# A binder walk-through for an actinobacterial sulfur carrier protein: edits across the H and L chains

## The target and its site

The target is a sulfur carrier protein from Actinomycetota, possibly shown as a single domain. Small proteins of this family carry sulfur on the glycine at their C-terminal end.

Target sequence: MLEVVLNGEVVTIEAPTSISKLVDELKAPTNGVAVAVNREIVPRSKWDTFFLSDQDAIEVVTIFQGG

The binder is an antibody Fv, a paired VH and VL. Its starting sequence was:

Starting design: VH: QVQLVQSGAEVKKPGSSVKVSCKASGGTFDNYLIGWVRQAPGQGLEWVGSVIRISGLTNYARKFQGRVTITADKSSNIAYMELTSLRFEDTAVYYCARLPVVFPSFPGSTPELEEEVWGQGTTVTVSS VL: QSALTQPPSASGSPGQSVTISCTGTYNDVEIDDWISWYQQHAGKVPKLMIFEVSKRPSGVPDRFSGSKSGNTASLTVSGLQAEDEADYYCSSLVVSELQMVFGGGTKLTVL

This is the structural model for those sequences.
């Protein structure tokens, strides 16, 4: 089990967990989401092979355009 | 209604730096991305970079990587774009824009966010 | 440079319809991205006309419509009016990269 900070909230997740797995568990649309780990954006092409570490700070954001 | 008010026009020499401000009047940058777009005379729109206010997360167009720094002051509704090592081709109008963002969680939520809005533009002229 | 290709110009007579195309580099830009259209009159700030391919912000008349087929987005201006004469830019927000790209722009002339 890993303890991470997801969008400012401490959560416990399984180990190993890739960014792809995290995004899937959030039920976020993969084409509408950006993910940053420790203040660096991780491109979607790397999500399957980027594994989260204990105490990682993760930001998951969706951008609306317009109203 | 929110307005984005940008700092005034600047005339700069090649090799110097410029820092343009963008202030939200009648609103906030909370839960928004602040983007910077420029337009050289007679040319199209070109993205420079952005910052998400609440996290400080930034991303820059590759063309500007290493020369641009975009920040958002956490204690005020002011964002900044600083461009260094100025060249003649950096002469342009620089716009800021505010775009809404949502942070998914367990369970997810979608706050009420205002529509995209643009600042009036800041003319930067690089001249010797 | 621009990953979005627009025709440099378009024209139509009052009351007609004009369609402006916006075509992306196929693999990694347009299919996954949020497409918007901006109108810019000379000396003015760009105005958002269409977002998320086909949605209109409040205050934009329904004679402005957007669509997408394959790797090409389209802006259609129906019932063409003199004030529609402007430059039009498509844009794509590649959300997963937090990257924004603009097309080269289309100058629309009302004849």
């Amino acid at each position: 089990m890993l303890e991470v900070v997801l969008n400012g909230e401490v959560v416990t997740i399984e180990a190993p967990t890739s960014i792809s797995k995290l995004v899937d568990e959030l039920k976020a649309p993969t084409n509408g989401v950006a993910v940053a780990v420790n203040r660096e954006i991780v491109p979607r092409s790397k999500w399957d092979t980027f594994f989260l570490s204990d105490q990682d700070a993760i930001e998951v954001v969706t951008i609306f355009q317009g109203g | 209604q929110v307005q984005l008010v940008q700092s005034g026009a600047e005339v700069k020499k090649p090799g110097s730096s410029v820092k343009v401000s963008c202030k939200a009047s009648g609103g906030t940058f909370d839960n928004y991305l602040i983007g910077w777009v420029r337009q050289a005379p007679g040319q199209g729109l070109e993205w420079v970079g952005s910052v998400i206010r609440i996290s400080g997360l930034t991303n820059y167009a590759r063309k500007f990587q290493g020369r641009v720094t975009i920040t958002a002051d956490k204690s005020s509704n002011i964002a900044y774009m600083e461009l260094t090592s100025l060249r003649f081709e950096d002469t342009a109008v620089y716009y800021c824009a505010r775009l809404p963002v949502v942070f998914p969680s367990f369970p997810g939520s979608t706050p009420e966010l205002e529509e995209e809005v643009w600042g009036q533009g800041t003319t930067v002229t690089v001249s010797s | 440079q621009s990953a979005l290709t627009q025709p440099p110009s378009a024209s139509g007579s009052p009351g007609q319809s004009v369609t402006i195309s916006c075509t992306g580099t196929y693999n990694d830009v347009e299919i996954d991205d949020w497409i918007s259209w901006y109108q810019q009159h000379a000396g003015k700030v760009p105005k958002l006309m269409i977002f998320e391919v086909s949605k209109r912000p409040s205050g934009v008349p329904d004679r402005f419509s957007g669509s997408k087929s394959g790797n090409t987005a389209s802006l259609t201006v129906s019932g063409l009016q003199a004030e529609d004469e402007a430059d039009y830019y498509c844009s794509s927000l590649v959300v997963s990269e937090l990257q924004m790209v603009f097309g080269g722009g289309t100058k629309l002339t009302v004849l």

Binder residues carry the prefix H: or L:, and residues without a prefix belong to the target. Numbering runs sequentially along each chain, so it does not follow antibody conventions.

The modelled site centres on a β-strand, V60 to F64, with A34 and A36 on another strand beside it. Around this mostly hydrophobic strip lie polar and charged residues: N7, N31, R39, E40, R44 and Q65. The flexible tail, G66 and G67, closes one end. In the starting model, the heavy chain's CDR-H3 ran along the V60–F64 strand and formed backbone hydrogen bonds with it. CDR-H2 covered A36, R39 and I41, and the light chain sat over G32, V33, I63 and Q65.

Every structure and outcome here was computed; no edit has been tested at the bench, so all effects are model predictions. Each trial altered the best design so far, called the parent sequence, and an edit was kept only if the new design ranked better.

## H:L57N + L:F51Y

H:L57, in CDR-H2, packed on A36, R39 and I41. L:F51, a framework residue, lay against Q65 and G66. The edits put a polar amide at the first position and a hydroxyl on the ring at the second. The pair ranked worse than the parent sequence, which stayed unchanged. The model could not place the variant reliably, so its contacts cannot be read. Asparagine probably suits the greasy surface of A36 and I41 less well than leucine, but the two edits were not separated.

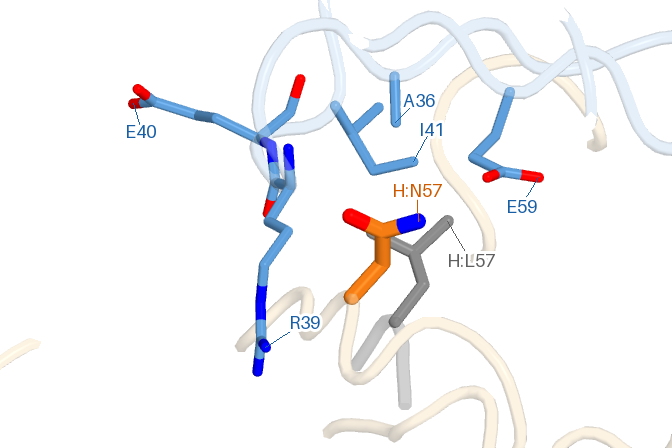
H:L57N beside A36, R39, E40, I41 and E59, with the old side chain gray, the new one orange and the target blue. Throughout, dashed lines are the polar contacts of just the one model drawn; the discussion ignores those that don't recur across predictions.

## L:S36I

L:S36, in CDR-L1, made a side-chain hydrogen bond to Q65. Isoleucine is larger and cannot form that bond. The predicted effect was neutral, and the parent sequence stayed. I36 only grazed Q65, while H:L57 gained packing on E59 and L:S96 gained a backbone pairing with V33. The backbone hydrogen bond from H:G56 to R39 disappeared. One plausible reading is that the serine's bond contributed little, or that the gains made up for it.

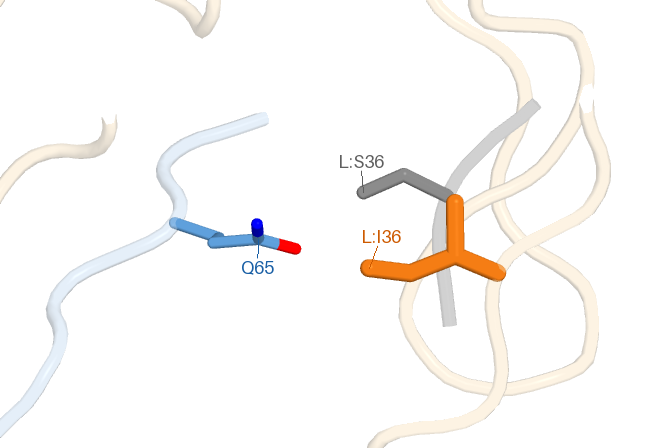
L:S36I next to Q65.

## L:D32Y

L:D32, also in CDR-L1, made only slight contact with N31. The edit replaced a small acid with a large aromatic ring. No clear change in predicted affinity followed, and the edit was not kept. Y32 held no lasting contact with the target, though neighbouring L:D33 now hydrogen-bonded to N31 and H:L113 packed on F64. The side chain at 32 probably sat too far out to matter much.

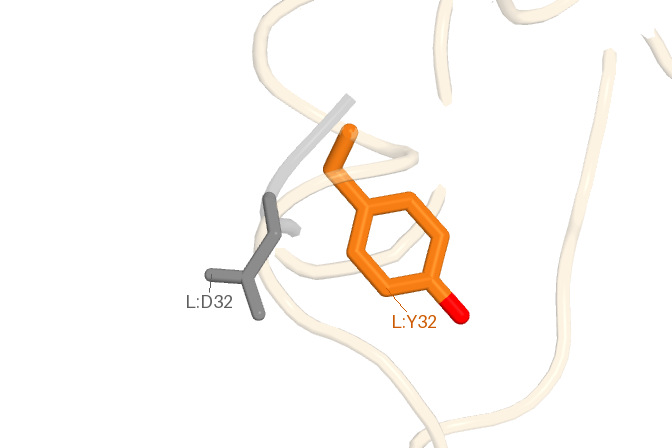
L:D32Y, with the old binder laid onto the new pose and no target residue close enough to be drawn.

## H:F106Y + L:L98N

H:F106, in CDR-H3, packed on L6 and L26. L:L98, in CDR-L3, covered A34, I41 and I63. Both edits added polarity: a hydroxyl on the ring at 106, and an amide in place of leucine at 98. The variant was a much poorer predicted binder, so the parent sequence stood. No reliable placement came out of the model. Polar groups facing these hydrophobic residues are a likely cause, but the trial cannot say which edit did the harm.

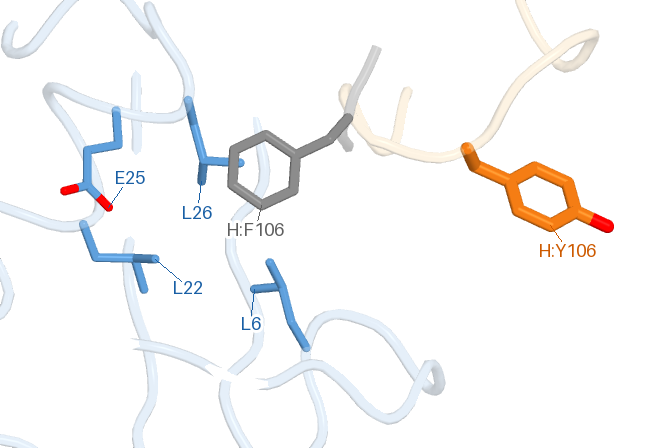
H:F106Y near L6, L22, E25 and L26, with the variant laid onto the earlier design's pose.

## L:D32S + L:S96P

L:D32 still only brushed N31. L:S96, in CDR-L3, lightly touched a broad patch that included V33, I41, R44 and W47. The pair ranked level with the parent sequence and was not carried forward. S32 had no stable contact, while P96 packed on N31 and R44. L:I31 gained a backbone hydrogen bond to N31, and the side chain of L:E97 bonded to the backbone of R44. These extra contacts brought no predicted gain, and the model does not show why.

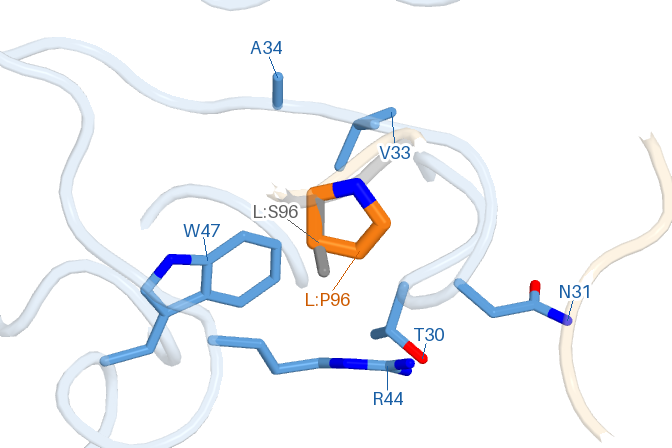
L:S96P among T30, N31, V33, A34, R44 and W47.

## H:P100D

H:P100, in CDR-H3, paired with F64 through its backbone and also packed on that ring. Aspartate replaces the rigid proline with a charged, more flexible residue. Predicted affinity rose by a large margin, and H:P100D entered the parent sequence. The backbone pairing with F64 remained, but the packing at 100 was lost. Nearby, H:L99 reached Q65, H:L113 reached F64 and L:F51 reached G67, while H:V102 and H:F106 each lost a contact. These modest exchanges do not account for so large a gain.

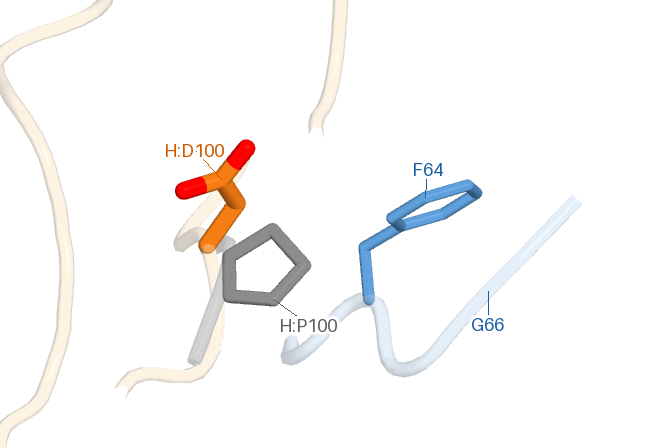
H:P100D beside F64 and G66.

## H:P104Y

H:P104, further along CDR-H3, packed on A28, V60 and V61. Tyrosine brings a much larger aromatic side chain with a hydroxyl. The variant ranked about even with the parent sequence, which was kept. Y104 spread over A28, P29, V33, V60 and T62, and its backbone bonded to N7 and paired with V60. More contact did not mean a better prediction here, perhaps because the hydroxyl was a poor fit for a largely hydrophobic pocket.

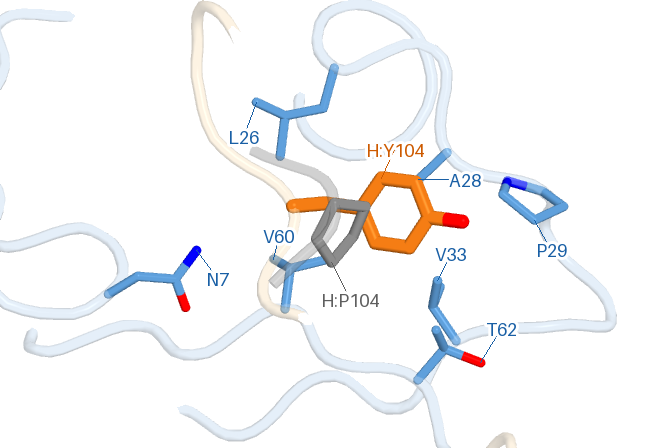
H:P104Y with N7, L26, A28, P29, V33, V60 and T62.

## H:V102T + H:F103D

H:V102 paired with T62 through the backbone and packed on it. H:F103 packed on N7 and V61. The edits made both CDR-H3 positions more polar, with a negative charge at 103. The pair was a better predicted binder, and both edits joined the parent sequence. T102 kept the backbone pairing, and D103 hydrogen-bonded to N7. Matching a polar side chain to polar N7 may have helped, but neither edit was tested alone.

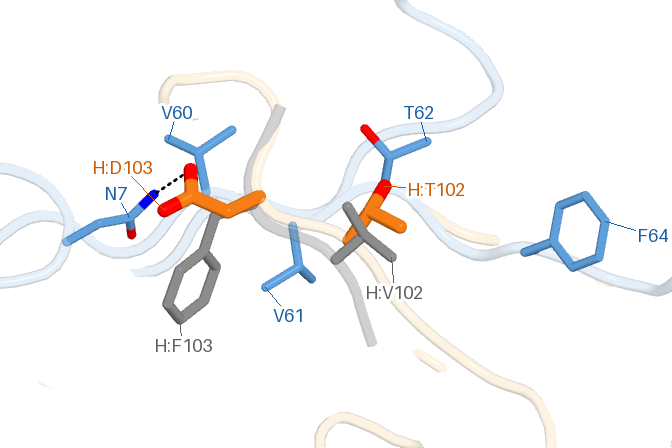
H:V102T and H:F103D near N7, V60, V61, T62 and F64.

## H:P104F

H:P104 was still the original proline, packing on A28, V60 and V61. Phenylalanine offers a ring like tyrosine's, without the hydroxyl. The predicted effect was positive, and H:P104F was carried forward. F104 filled a pocket formed by L26, K27, A28, P29, V33 and V60, and its backbone paired with V60. A wholly hydrophobic ring likely suits these neighbours. The earlier tyrosine, however, was tried in a different parent sequence, so the comparison is not exact.

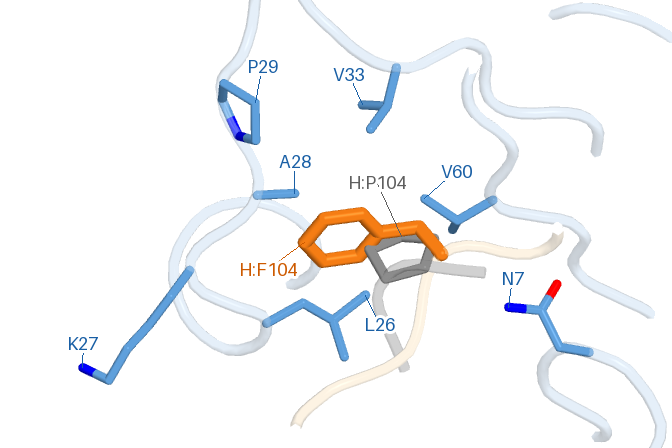
H:P104F with N7, L26, K27, A28, P29, V33 and V60.

## H:T58P

H:T58, in CDR-H2, only skimmed I41. Proline restricts the backbone and removes threonine's hydroxyl. The edit was predicted to destabilize the complex strongly, and the parent sequence stayed. P58 touched nothing steadily, and contacts were lost at a distance: L:D32 and L:W34 let go of N31, and L:L93 left Q65. Since T58 itself did so little, the harm may have come from proline's rigidity disturbing the loop.

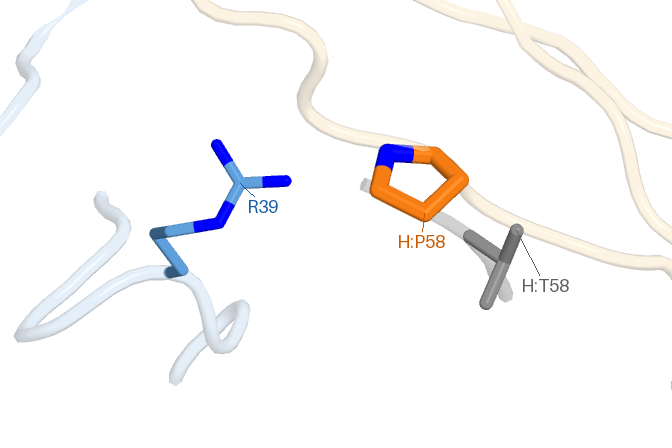
H:T58P near R39.

## H:S55F

H:S55, in CDR-H2, sat lightly against R39 and E59. The edit placed a large aromatic ring there. Predicted affinity fell sharply, and the edit was dropped. F55 did pack on E59 and V61, but H:D103 now lay close to E59, with like charges facing each other. A bulky hydrophobic ring beside a charged glutamate is probably a poor match.

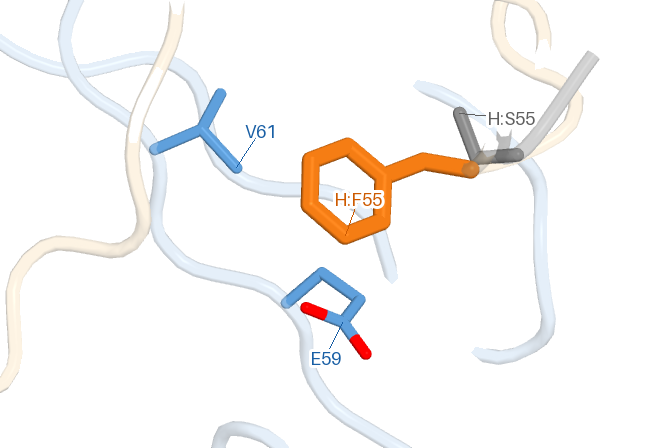
H:S55F beside E59 and V61.

## H:S55L

The same serine was changed again, this time to leucine, which is hydrophobic but smaller than phenylalanine. This variant also ranked worse, though by less than the phenylalanine had, and the parent sequence held. L55 merely grazed E59 and V61, and H:D103 again came near E59. H:T102 gained packing on F64. Both results fit the idea that a greasy side chain is unwelcome next to E59.

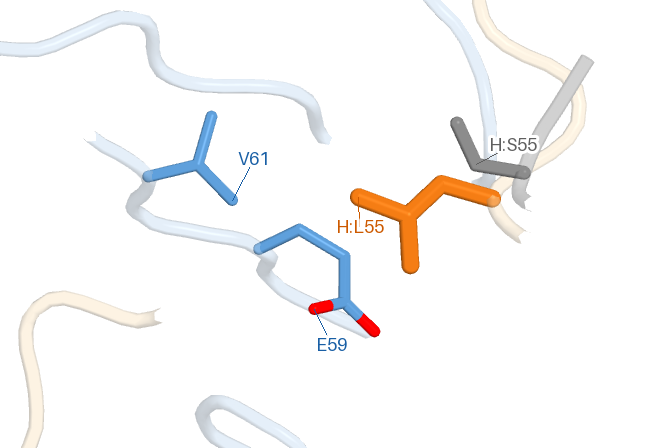
H:S55L beside E59 and V61.

## H:I52K

H:I52, in CDR-H2, lightly touched V61. Lysine replaces that hydrophobic side chain with a long, positively charged one. The result was a poorer predicted binder, and the edit was not kept. K52 formed a salt bridge with E59, and H:S55 hydrogen-bonded to E59 as well. But H:F104 lost K27, and L:D32 and L:W34 both lost N31. The new charge pair may not have repaid those losses.

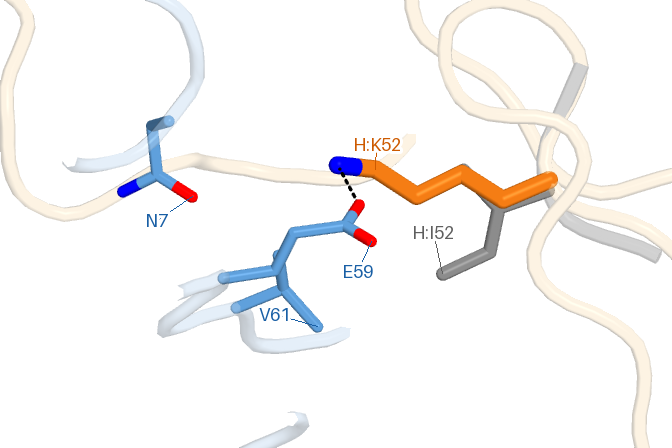
H:I52K near N7, E59 and V61, with the old binder laid onto the new pose.

## H:L57H + L:D33E

H:L57 now packed on A36, R39, E40 and I41, while L:D33 made slight contact with N31. One edit swapped leucine for a polar ring; the other lengthened an acid by one carbon. The pair ranked far worse, leaving the parent sequence as it was. The whole binder shifted in the model. H57 bonded to N7 instead, E33 held no contact, and H:F104 and H:E116 lost their backbone pairings with V60 and Q65. Loss of the leucine's hydrophobic packing is a likely contributor, though the edits were not separated.

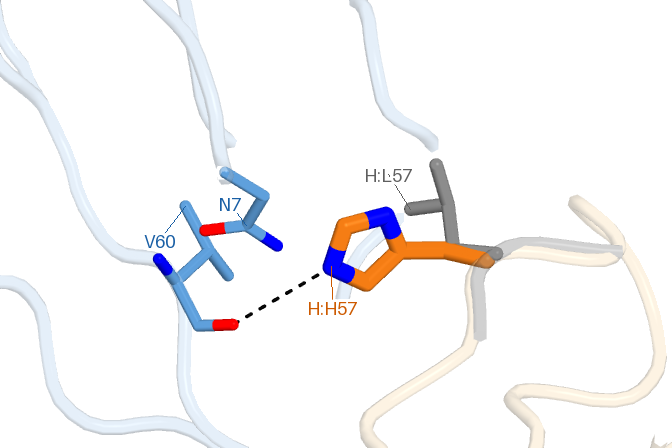
H:L57H near N7 and V60, with the old binder laid onto the new pose.

## L:W34H + L:L93Y

L:W34, in CDR-L1, packed on N31 and G32, and its side chain bonded to the backbone of N31. L:L93, in CDR-L3, packed on I63 and Q65. The edits put a smaller, more polar ring at 34 and a larger aromatic at 93. Predicted affinity dropped by a wide margin, and neither edit was kept. The model gave no dependable placement. Histidine may cover N31 and G32 less fully than tryptophan, but the blame cannot be assigned.

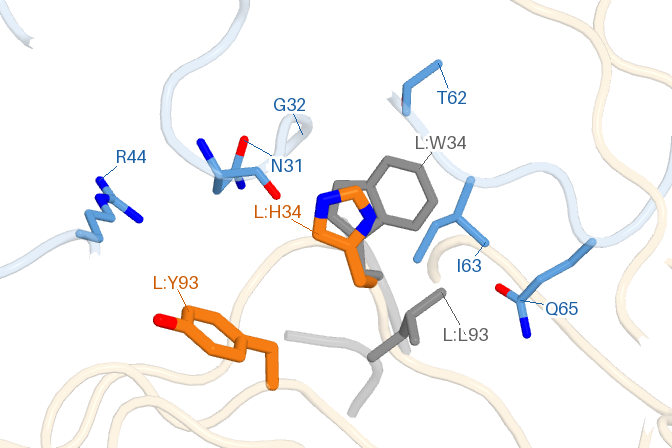
L:W34H and L:L93Y near N31, G32, R44, T62, I63 and Q65, with the variant laid onto the earlier design's pose.

## L:D32L + L:F51K

L:D32 now hydrogen-bonded to N31, and L:F51 packed on Q65, G66 and G67. The edits replaced an acid with leucine and an aromatic ring with a charged chain. The complex was predicted to be strongly destabilized, and the parent sequence remained. Neither new side chain held the target, and H:D100 lost its backbone pairing with F64. A new salt bridge between L:E30 and R44 did not rescue the design. Losing the ring over the glycine tail may be part of the cause, but the two edits came together.

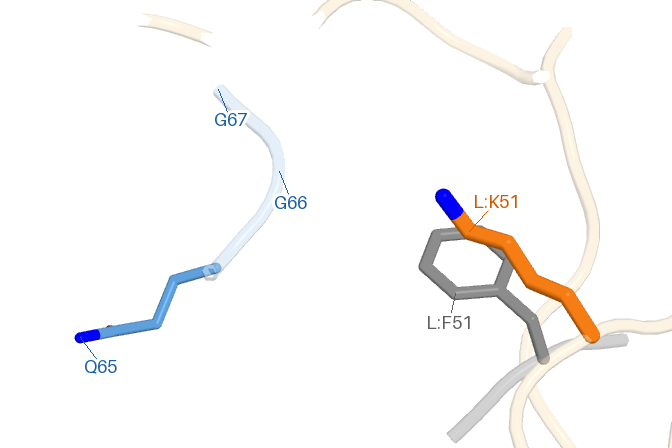
L:F51K beside Q65, G66 and G67.

## L:W34Y + L:V95I

L:W34 still covered N31 and G32, and L:V95, in CDR-L3, packed on G32, V33 and I63. Both edits were conservative: one aromatic for another, and one extra carbon on a branched hydrophobic side chain. The pair ranked better, and both edits entered the parent sequence. Y34 kept its packing but lost the side-chain bond to N31, while I95 touched the same three residues as valine had. Isoleucine's extra bulk may fill that patch better, though the contacts barely changed and the edits were not tested apart.

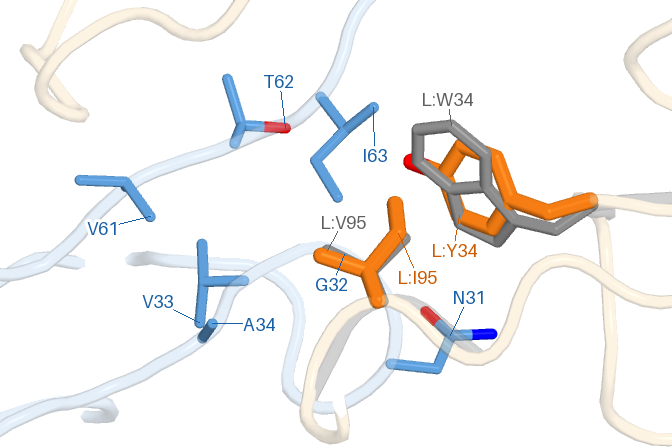
L:W34Y and L:V95I near N31, G32, V33, A34, V61, T62 and I63.

## H:L113V + L:I95G

H:L113, in CDR-H3, packed on F64, and L:I95 held G32, V33 and I63. Valine shortens the first side chain, and glycine removes the second. This was a far poorer predicted binder, so the parent sequence stayed. V113 still packed on F64 and also reached G67, but G95 touched nothing steadily. H:L57 also lost R39 and E40. The emptied hydrophobic patch at 95 is the likelier culprit, though this trial does not prove it.

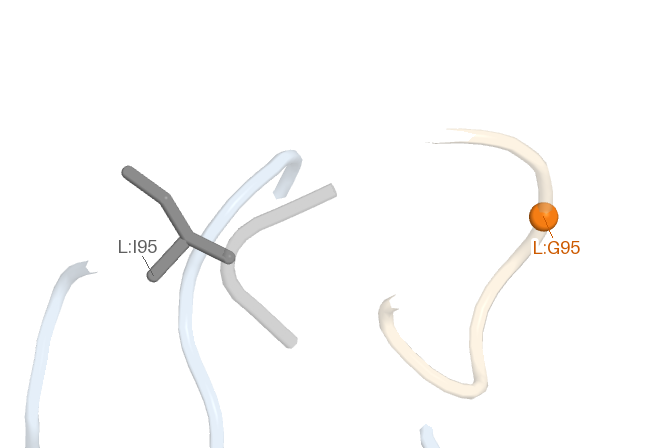
L:I95G, with the old binder laid onto the new pose and no target residue close enough to be drawn.

## The final design

The overall best design carried H:P100D, H:V102T, H:F103D, H:P104F, L:W34Y and L:V95I. It ranked far better than the starting design, and its interface was modelled with confidence.

Final design: VH: QVQLVQSGAEVKKPGSSVKVSCKASGGTFDNYLIGWVRQAPGQGLEWVGSVIRISGLTNYARKFQGRVTITADKSSNIAYMELTSLRFEDTAVYYCARLDVTDFSFPGSTPELEEEVWGQGTTVTVSS VL: QSALTQPPSASGSPGQSVTISCTGTYNDVEIDDYISWYQQHAGKVPKLMIFEVSKRPSGVPDRFSGSKSGNTASLTVSGLQAEDEADYYCSSLVISELQMVFGGGTKLTVL

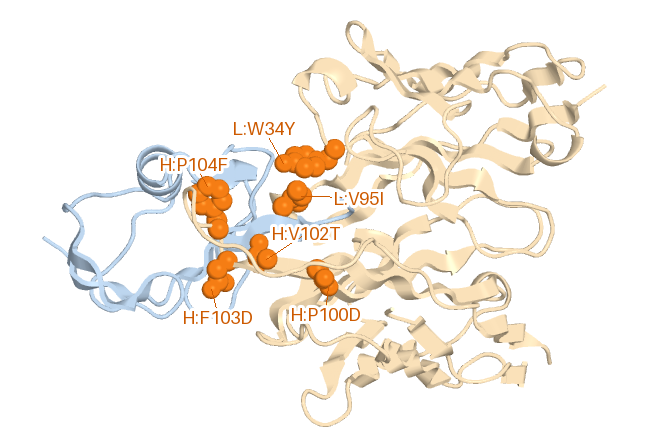
The whole final complex, with the target pale blue, the binder pale orange and the changed side chains as orange spheres.

## What this target wants from a binder

The predictions favor a CDR-H3 that runs along the V60–F64 strand and pairs with it through the backbone. At H:104 they favor a large, purely hydrophobic ring for the pocket around L26, A28, P29, V33 and V60. Aspartate at H:100 gave a large predicted gain that the contacts leave unexplained. Polar residues at H:102 and H:103 did well together, with D103 facing N7.

In CDR-H2, the predictions favor keeping a small serine at H:55, near E59, and isoleucine at H:52. They disfavor proline at H:58. Leucine at H:57 looks important over A36 and I41, since both polar replacements fared worse, but each came with a second edit.

On the light chain, L:95 appears to want a branched hydrophobic side chain against G32, V33 and I63, and L:34 a tyrosine or tryptophan over N31 and G32. Phenylalanine at L:51, against the glycine tail, and leucine at L:98 are probably worth keeping, though changes there were only tried in pairs. L:36 tolerated isoleucine and L:32 tolerated tyrosine, so these positions look more forgiving.

Above all, the predictions warn against polar side chains facing the hydrophobic strip, greasy bulk beside E59, and judging a design by its number of contacts alone.